# Reading a charged surface: antibody swaps against an archaeal 8-oxo-dGTP diphosphatase

The target is 8-oxo-dGTP diphosphatase from Archaea, an enzyme of a family that breaks down oxidized nucleotides before they can be built into DNA. The sequence used here may be one domain of a longer protein.

Target sequence: MKNGVSAHTPRKPVAECVSGVLISDCSVLVEKRRADDDADPGLVLLPGGHVEVGESLDRALMREMLEELGVRVERVAPIRVRYYTASNGERQRIHYFRIKDWKGRIKSNEAESVYWESDISHLSDSIERKIVLKLLSQAARV

The site is crowded with charge. Glu52 and Glu55 lie in one loop, Asp37 and Asp38 in another, and Glu67 sits on a helix beside Leu66, one of the few greasy spots. Basic residues sit among them: Arg72 on a strand, Arg105 and Lys107 in a loop.

The binder is an antibody Fv, with residues numbered sequentially along each chain.

Starting design: VH: EVQLVESGGGLVQPGGSLRLSCAASGFDIDNQIMSWVRQAPGKGLEWVSVILDPDNINYADSVKGRFTISRHNSKNTLYLQMNSLRAEDTAVYYCARISKRNHVWGQGTTVTVSS VL: DIVMTQSPSFLSASVGDRVTITCRASQGVRSNRLAWYQQKPGKAPKLLIYAASKLKSGVPSRFSGSGSGTEFTLTISSLQPEDFATYYCQQLRFTPPWTFGQGTKLEIK

Predicted complex (target, then binder):
Amino acid sequence: MKNGVSAHTPRKPVAECVSGVLISDCSVLVEKRRADDDADPGLVLLPGGHVEVGESLDRALMREMLEELGVRVERVAPIRVRYYTASNGERQRIHYFRIKDWKGRIKSNEAESVYWESDISHLSDSIERKIVLKLLSQAARV
Amino acid sequence: EVQLVESGGGLVQPGGSLRLSCAASGFDIDNQIMSWVRQAPGKGLEWVSVILDPDNINYADSVKGRFTISRHNSKNTLYLQMNSLRAEDTAVYYCARISKRNHVWGQGTTVTVSS
Amino acid sequence: DIVMTQSPSFLSASVGDRVTITCRASQGVRSNRLAWYQQKPGKAPKLLIYAASKLKSGVPSRFSGSGSGTEFTLTISSLQPEDFATYYCQQLRFTPPWTFGQGTKLEIK
């Protein structure tokens, strides 16, 4: 009278991440990841990084923009959330924010390079291309 | 190349003041994560302070209220103003730039607080 | 504050030995916030390992790091004469203070 027991595969933890969208003159700020990165080497993506345990999304965004770009973000708005699996197998929940205002000179502190891109086909990720296309279309109406 | 050079150390009596300088070259100090770390003679490393920007500054409890970290962007220089110095502040003081893949340290400057 | 405790505090070993140094945190530390340094007498500390396990550019491959949560390890696979130094771990959580371990002094026999 014993019932069978099903096996469960442990679920990989989902890492919380933030990414920022900066727009100027119909271009979006992108980073090219270093070739020796262990996650997404060489890809062209929106700048961002991991949320620390106990850190709010807003605090993480401000910290990551300062660390990655050397800028202080001042006015932001949430865009959307999506799931992503990085090339190293890490599952991520990415919170995208529109960065409306910032202070400081943009620098490439961590990535191979950081630059303004007007051709969104150069972004490596299809969801990021959709996000940016929508925002660039909105900016062009004025 | 990235370099940091500290100066301004010396002998000072208890209750006195000193200002340490950390000259940066090979990078722009503005909005960089900069830190002071000290090491008393024969002892380990002790974190002292960090600055990300003028609104994001933290201090070790042992120096809070007496030390002030700041930077002058046009001089590309980080400062540590040390007031109300005590014998236990005697140490080599290092400045550091903290980034994800590298932590760059200066050579240190020695502060001796003795009557 | 997160207390970082290194063991051993003092170690004597011969050239060619495998050496392991442990750093234990009083609270969990994300691996991306854990660093290891080497300091030789009279010199500034030098970064060896960032993000718990990543080798800083130019550091010999005999150095390696591992661990997560509250326990982290620095390993020297084959000790060389130039590895005589004091070793420190440091946690750099988003909320300071950024505390160091008390150090491990490594002497070569």
């Amino acid at each position: 009278m014993k019932n069978g027991v099903s096996a469960h595969t442990p679920r990989k933890p989902v890492a919380e991440c933030v990414s920022g969208v900066l727009i100027s003159d119909c271009s979006v700020l992108v980073e090219k990841r270093r070739a020796d990165d262990d996650a997404d080497p060489g890809l062209v993506l929106l700048p961002g990084g991991h949320v620390e345990v106990g850190e709010s999304l807003d605090r993480a965004l401000m910290r990551e923009m300062l660390e990655e770009l050397g800028v202080r973000v001042e006015r932001v708005a949430p865009i959307r959330v999506r799931y992503y699996t990085a090339s190293n197998g890490e599952r991520q929940r990415i919170h995208y924010f529109r960065i409306k205002d910032w202070k400081g000179r943009i620098k490439s502190n961590e990535a191979e390079s950081v630059y303004w891109e007007s051709d969104i086909s150069h972004l490596s990720d299809s969801i990021e291309r959709k996000i940016v296309l929508k925002l660039l279309s909105q900016a062009a109406r004025v | 190349e990235v370099q940091l050079v500290e100066s301004g150390g010396g002998l000072v009596q208890p209750g006195g003041s000193l200002r340490l300088s950390c000259a940066a070259s090979g990078f722009d100090i503005d909005n960089q994560i900069m830190s002071w770390v000290r090491q008393a003679p024969g002892k380990g490393l002790e974190w002292v302070s960090v600055i990300l920007d003028p609104d994001n500054i933290n201090y070790a409890d042992s120096v809070k209220g007496r030390f002030t970290i700041s930077r002058h962007n046009s001089k590309n220089t980080l400062y540590l103003q040390m007031n109300s110095l005590r014998a236990e502040d005697t140490a080599v003081y290092y400045c550091a730039r903290i980034s994800k893949r590298n932590h760059v340290w200066g050579q240190g400057t020695t502060v001796t607080v003795s009557s | 504050d997160i207390v970082m405790t290194q063991s051993p505090s003092f170690l004597s070993a011969s050239v060619g030995d495998r050496v392991t140094i442990t750093c234990r945190a009083s609270q969990g530390v994300r691996s991306n916030r854990l660093a290891w340094y080497q300091q030789k007498p009279g010199k500034a500390p030098k970064l060896l390992i960032y993000a718990a396990s990543k080798l800083k550019s130019g550091v010999p491959s005999r150095f390696s790091g591992s661990g997560s949560g509250t326990e982290f390890t620095l390993t020297i696979s084959s000790l060389q004469p130039e590895d005589f130094a004091t070793y420190y771990c440091q946690q750099l959580r988003f909320t300071p203070p950024w505390t160091f371990g008390q150090g491990t002094k490594l002497e070569i026999k």

At the outset, the heavy chain covered the basic loop, Leu66 and Arg72, while the light chain faced Glu52 and its neighbors. Each mutant below was compared with the reference, meaning the best design so far. A mutant that ranked better became the new reference; any other was dropped. Both the structures and the changes in binding are computer predictions, and nothing here was measured.

## Heavy-chain aspartate 28 to glycine, light-chain arginine 33 to lysine

This double mutant ranked far worse than the reference. In CDR-H1, Asp28 had formed a salt bridge with the target's Arg105 and rested against Lys107. In CDR-L1, Arg33 had paired with Glu52 and Glu67. The mutant's predicted pose was too uncertain to show what replaced these contacts. Glycine cannot supply the lost negative charge, whereas lysine keeps its positive one, so the first swap may have cost more, but the pair was not separated.

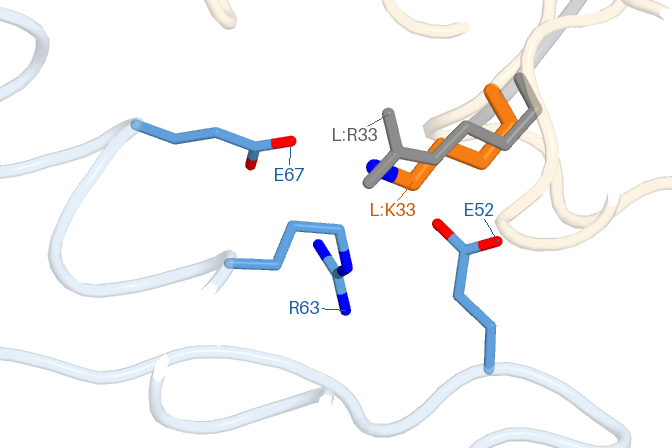
Light-chain arginine 33 to lysine, old side chain gray, new one orange, and target residues Glu52, Arg63 and Glu67 blue. Each close-up shows one of several predicted models, with close polar atoms joined by dashes; the text counts only contacts that most of the models share.

## Heavy-chain aspartate 28 to glutamine, light-chain asparagine 32 to tyrosine

The calculation disfavored this pair. Glutamine is polar but uncharged, so it could not keep the salt bridge from Asp28 to Arg105. Light-chain Asn32, in CDR-L1, had hydrogen-bonded to Glu52, and tyrosine is much bulkier. Either change might have hurt; without a reliable pose, the blame cannot be divided.

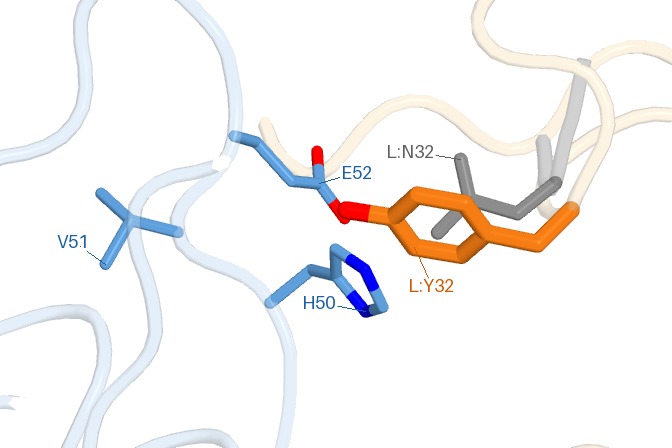
Light-chain asparagine 32 to tyrosine, with target residues His50, Val51 and Glu52.

## Heavy-chain serine 99 to arginine

This swap was predicted to be strongly advantageous, ranking far better, and the mutant became the new reference. Ser99, in CDR-H3, had only grazed the target's Glu110. Arg99 packed against Asn109 and hydrogen-bonded to it, and nearby Pro54 came to rest on Arg72. The likely reason is reach: a long, polar side chain found a partner that the short serine could not.

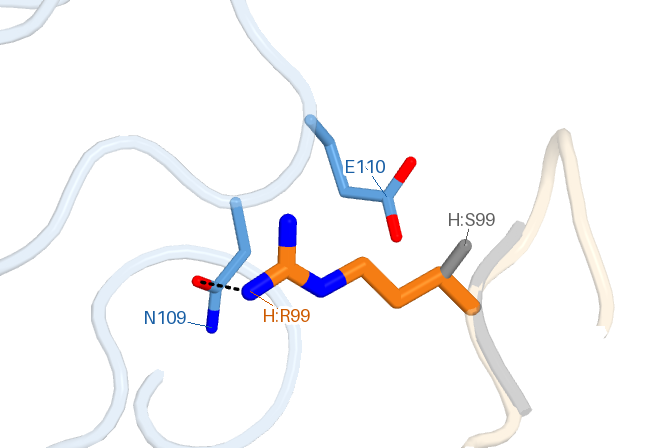
Heavy-chain serine 99 to arginine, with target residues Asn109 and Glu110.

## Heavy-chain asparagine 56 to tyrosine

The tyrosine mutant ranked worse. Asn56, in CDR-H2, had no steady contact with the target, while Tyr56 packed on Arg59. That gain came with losses elsewhere: the backbone hydrogen bond from Asp30 to Lys107, the packing of Pro54 on Arg72, and that of light-chain Arg30 on Glu52. The bulky ring may have shifted the antibody slightly off its better contacts.

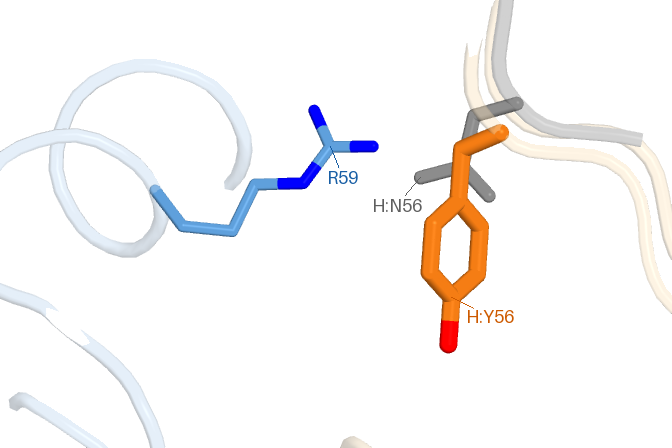
Heavy-chain asparagine 56 to tyrosine, with target residue Arg59.

## Heavy-chain leucine 52 to valine

Valine underperformed leucine in silico. Both side chains packed on the target's Leu66 from CDR-H2, and the mutant even gained a salt bridge between Lys100 and Glu67. Valine is smaller, so it probably covered Leu66 less fully, though the contacts alone do not settle the matter.

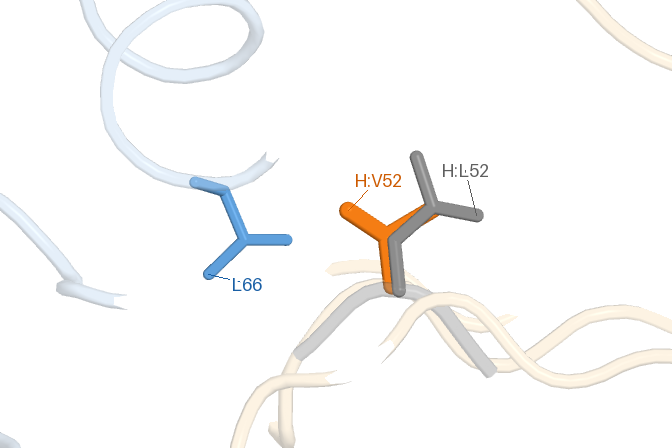
Heavy-chain leucine 52 to valine, with target residue Leu66.

## Heavy-chain aspartate 53 to glutamine

This CDR-H2 swap was computed to be unfavorable. Asp53 had packed on Arg72; Gln53 packed on Leu66 instead, and neighboring Asn31 also lost its packing on Arg72. The mutant traded contact with a charged residue for contact between a polar side chain and a greasy one, which may explain the poorer ranking.

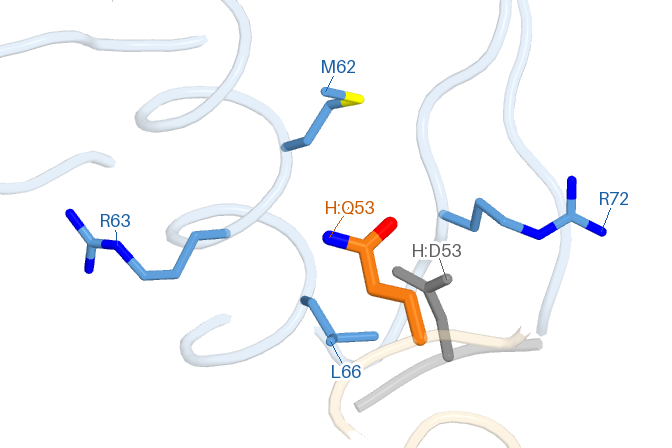
Heavy-chain aspartate 53 to glutamine, with target residues Met62, Arg63, Leu66 and Arg72.

## Heavy-chain arginine 99 to asparagine

Asparagine at this position ranked far worse than the arginine carried by the reference. The hydrogen bond and packing on Asn109 disappeared, leaving only a glancing touch on Glu110. Asp28 also lost its contacts with Lys107, and Asn31 its hydrogen bond to the backbone of Gly70. Asparagine is polar but short, which again points to length as the useful property here.

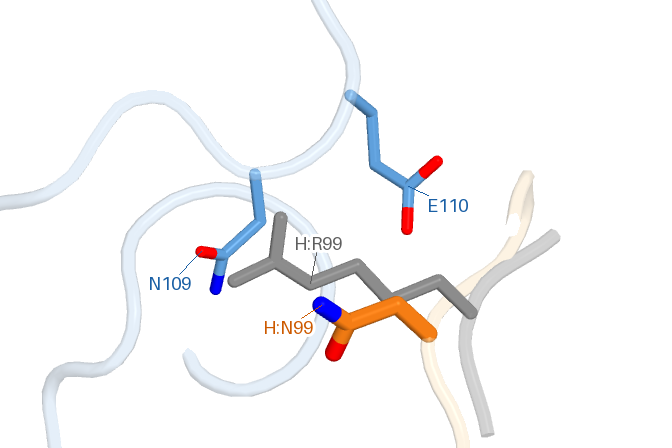
Heavy-chain arginine 99 to asparagine, with target residues Asn109 and Glu110.

## Heavy-chain lysine 100 to serine and arginine 101 to tyrosine

Together, these CDR-H3 swaps were predicted to be severely damaging. Lys100 had formed salt bridges with Glu64 and Glu68, and Arg101 with Asp36 and Asp37, despite the like charge of nearby Arg34. Serine and tyrosine are both neutral, so the mutant gave up two positive charges facing acidic residues. That is the probable cause, though the new pose was unreliable and the two swaps were not tested apart.

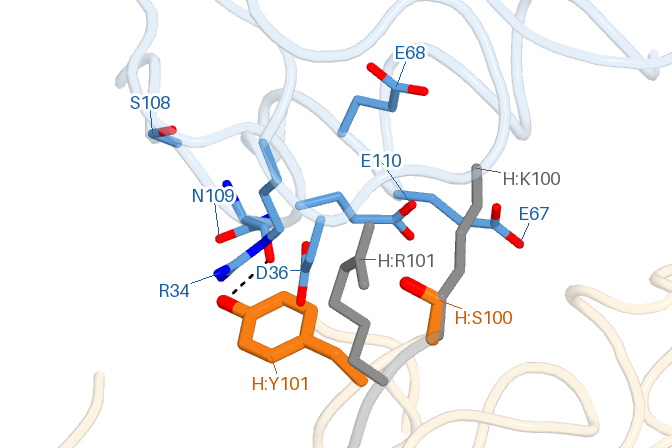
Heavy-chain lysine 100 to serine and arginine 101 to tyrosine, with target residues Arg34, Asp36, Glu67, Glu68, Ser108, Asn109 and Glu110.

## Heavy-chain proline 54 to glutamine and asparagine 56 to tyrosine

This CDR-H2 pair also ranked worse. Pro54 had packed on Arg72, and Gln54 hardly met it. Tyr56 again packed on Arg59, while Asp28 lost its salt bridge with Lys107 and Asn31 its packing on Arg72. As tyrosine 56 had already been disfavored by itself, it may account for part of the result; the share due to glutamine is unknown.

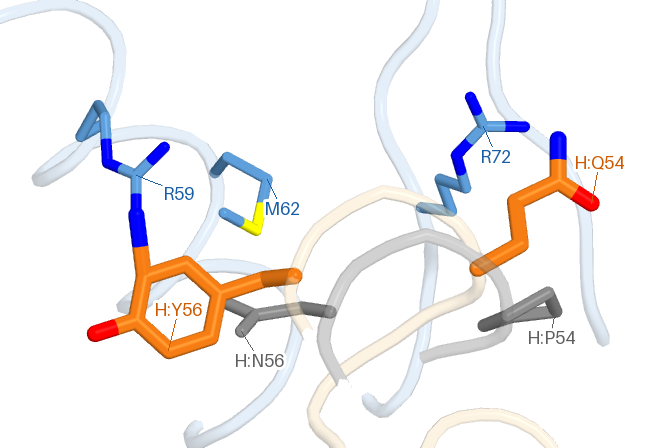
Heavy-chain proline 54 to glutamine and asparagine 56 to tyrosine, with target residues Arg59, Met62 and Arg72.

## Heavy-chain proline 54 to tryptophan, light-chain arginine 33 to glutamine

Despite several new contacts, this mutant underperformed the reference. Trp54 spread over Arg72, Lys103 and Gly104, well beyond proline's reach. Light-chain Gln33 kept a hydrogen bond to Glu52 but lost the salt bridges to Glu52 and Glu67. Asn31 let go of Leu66 and Arg72, and Ile33 of Glu67. Losing the light-chain charge may have outweighed the added surface, but the pair leaves that open.

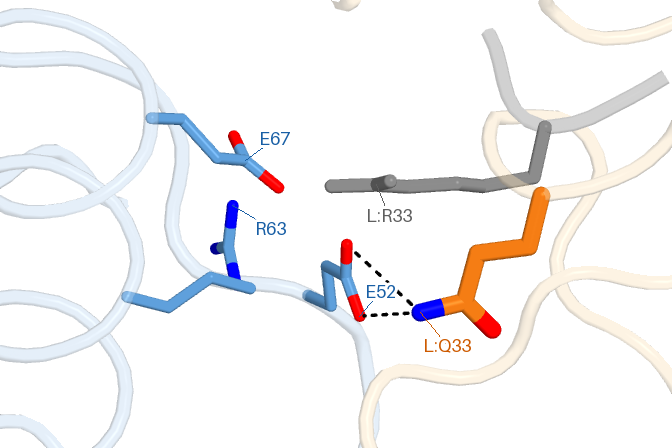
Light-chain arginine 33 to glutamine, with target residues Glu52, Arg63 and Glu67.

## Heavy-chain aspartate 28 to glycine and aspartate 30 to valine

The calculation disfavored this CDR-H1 pair too. Asp28 had bridged to both Arg105 and Lys107, and Gly28 only brushed Lys107. Asp30 had made a backbone hydrogen bond to Lys107, which Val30 did not keep. Removing two negative charges beside a basic loop is a plausible reason for the drop, with neither swap isolated.

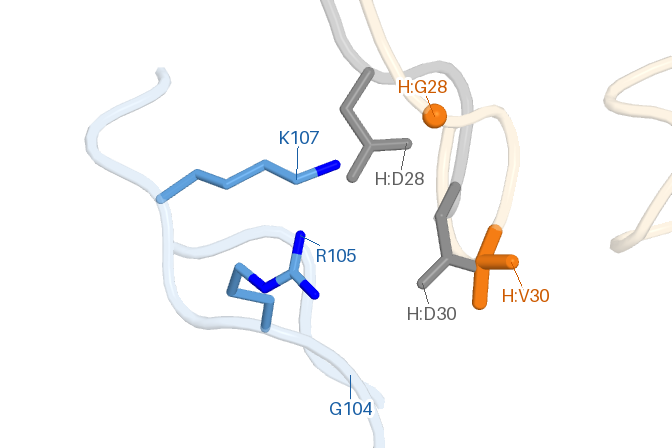
Heavy-chain aspartate 28 to glycine and aspartate 30 to valine, with target residues Gly104, Arg105 and Lys107.

## Heavy-chain asparagine 31 to aspartate

This mutant ranked far worse, although the two side chains are almost the same size. Asn31 had packed on Leu66, Gly70 and Arg72, and its side chain had hydrogen-bonded to the backbone of Gly70. The swap adds a negative charge, which may not suit that snug, neutral contact. With no dependable pose for the mutant, this remains a guess.

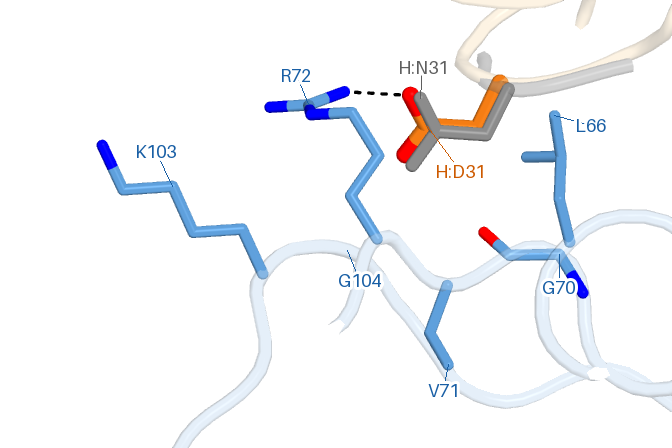
Heavy-chain asparagine 31 to aspartate, with target residues Leu66, Gly70, Val71, Arg72, Lys103 and Gly104.

## Heavy-chain aspartate 53 to threonine, light-chain phenylalanine 94 to leucine

This pair outperformed the reference in silico and replaced it. Thr53 packed on both Leu66 and Arg72, where Asp53 had met only Arg72. In CDR-L3, Leu94 still packed on Glu52 and Glu55 but gave up Gly54. Some contacts made by Ile33 and by light-chain Arg30 and Arg33 were lost. Threonine's mixed character may suit its two neighbors, but the credit cannot be assigned to either swap.

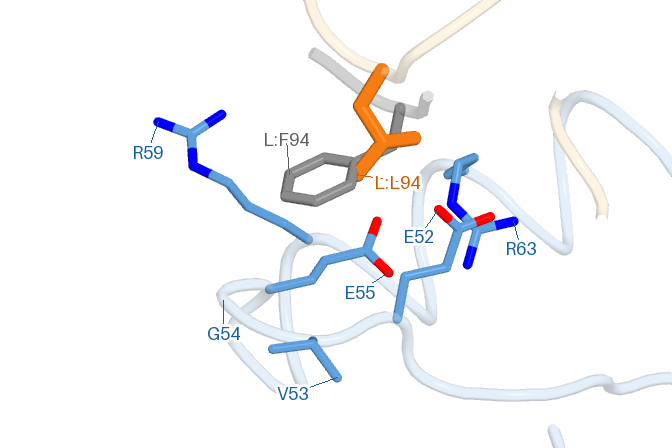
Light-chain phenylalanine 94 to leucine, with target residues Glu52, Val53, Gly54, Glu55, Arg59 and Arg63.

## Heavy-chain proline 54 to glycine

Glycine here was predicted to be highly damaging. By this stage Pro54 made only slight contact with Arg72, so lost contact hardly explains so large a drop. Proline is rigid and glycine flexible, so the swap may have loosened the CDR-H2 loop, but the pose was too uncertain to check.

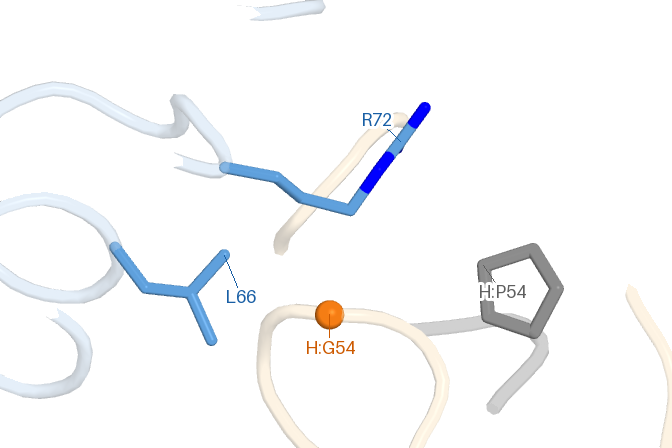
Heavy-chain proline 54 to glycine, laid onto the earlier design's pose, with target residues Leu66 and Arg72.

## Heavy-chain leucine 52 to tyrosine, light-chain arginine 30 to asparagine

This mutant ranked better and became the reference. Tyr52 packed on Leu66, as leucine had, but with a larger, aromatic side chain. Light-chain Arg30 had packed on Val53, and Asn30 merely skimmed Glu52. Heavy-chain Ile33 regained its packing on Glu67. The broader ring over Leu66 may have helped, though the two swaps were only tried together.

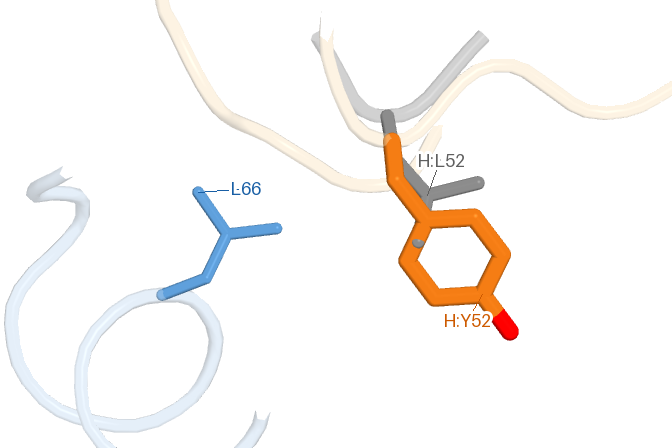
Heavy-chain leucine 52 to tyrosine, with target residue Leu66.

## Light-chain lysine 54 to histidine

Histidine was predicted to be tolerated, ranking about level with the reference, and was not adopted. In CDR-L2, Lys54 had formed a salt bridge with Asp38, and His54 formed a hydrogen bond to the same residue. Keeping a polar link to that acid was apparently enough.

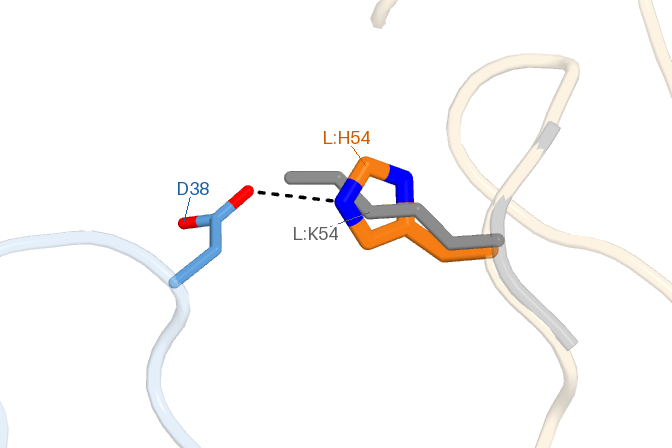
Light-chain lysine 54 to histidine, with target residue Asp38.

## Heavy-chain threonine 53 to isoleucine, light-chain leucine 94 to serine

This pair ranked far worse. Ile53 still packed on Leu66 and Arg72, and Ser94 even gained hydrogen bonds to Glu52, so the contacts at the swapped positions do not explain the fall. Farther away, Asp28 lost its contacts with Lys107 and Asn31 its packing on Gly70. Both swaps change polarity, but which one mattered is unknown.

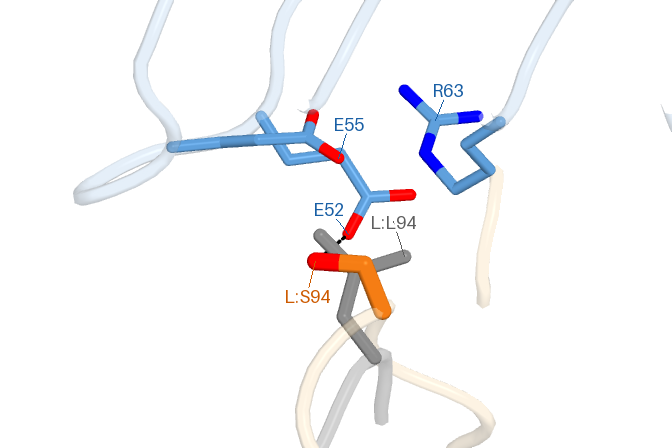
Light-chain leucine 94 to serine, with target residues Glu52, Glu55 and Arg63.

## The best design

The best design carries heavy-chain tyrosine 52, threonine 53 and arginine 99, with light-chain asparagine 30 and leucine 94. It is predicted to bind far better than the starting design, in a confidently modelled pose.

Final design: VH: EVQLVESGGGLVQPGGSLRLSCAASGFDIDNQIMSWVRQAPGKGLEWVSVIYTPDNINYADSVKGRFTISRHNSKNTLYLQMNSLRAEDTAVYYCARIRKRNHVWGQGTTVTVSS VL: DIVMTQSPSFLSASVGDRVTITCRASQGVNSNRLAWYQQKPGKAPKLLIYAASKLKSGVPSRFSGSGSGTEFTLTISSLQPEDFATYYCQQLRLTPPWTFGQGTKLEIK

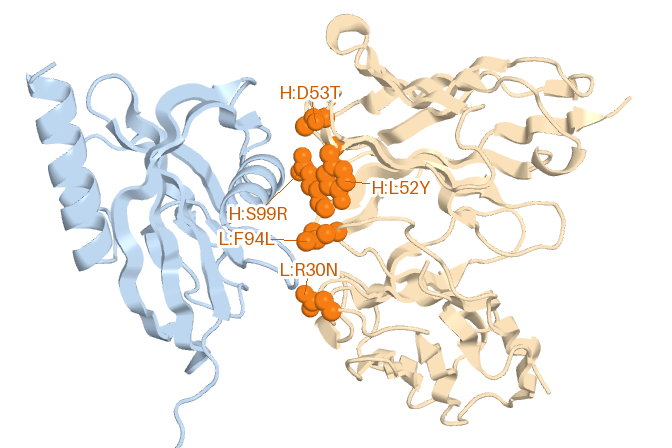
The whole final complex, target pale blue and binder pale orange, with side chains that differ from the start as orange spheres.

## What this target wants from a binder

The predictions favor matching charge to charge. On the heavy chain, they favor an acid at 28, facing Arg105 and Lys107; every mutant without it ranked worse, though always with a second swap. They also favor basic residues at 100 and 101, near the target's acids, though these were only replaced together.

The clearest single lesson is at heavy-chain 99, where long arginine reaches Asn109 and both serine and asparagine fall short. Asparagine 31 is best left alone, since even aspartate was strongly disfavored.

In CDR-H2, a large side chain at 52 seems to suit Leu66: valine ranked worse, and tyrosine better alongside another swap. Threonine at 53 looks promising on the same terms, while glutamine and isoleucine do not. Proline 54 is worth keeping, and tyrosine at 56 worth avoiding.

On the light chain, arginine 33 appears to serve Glu52 and Glu67 best, and position 54 needs a polar partner for Asp38, either lysine or histidine. Leucine at 94 and asparagine at 30 belong to the best design, but neither was tested alone.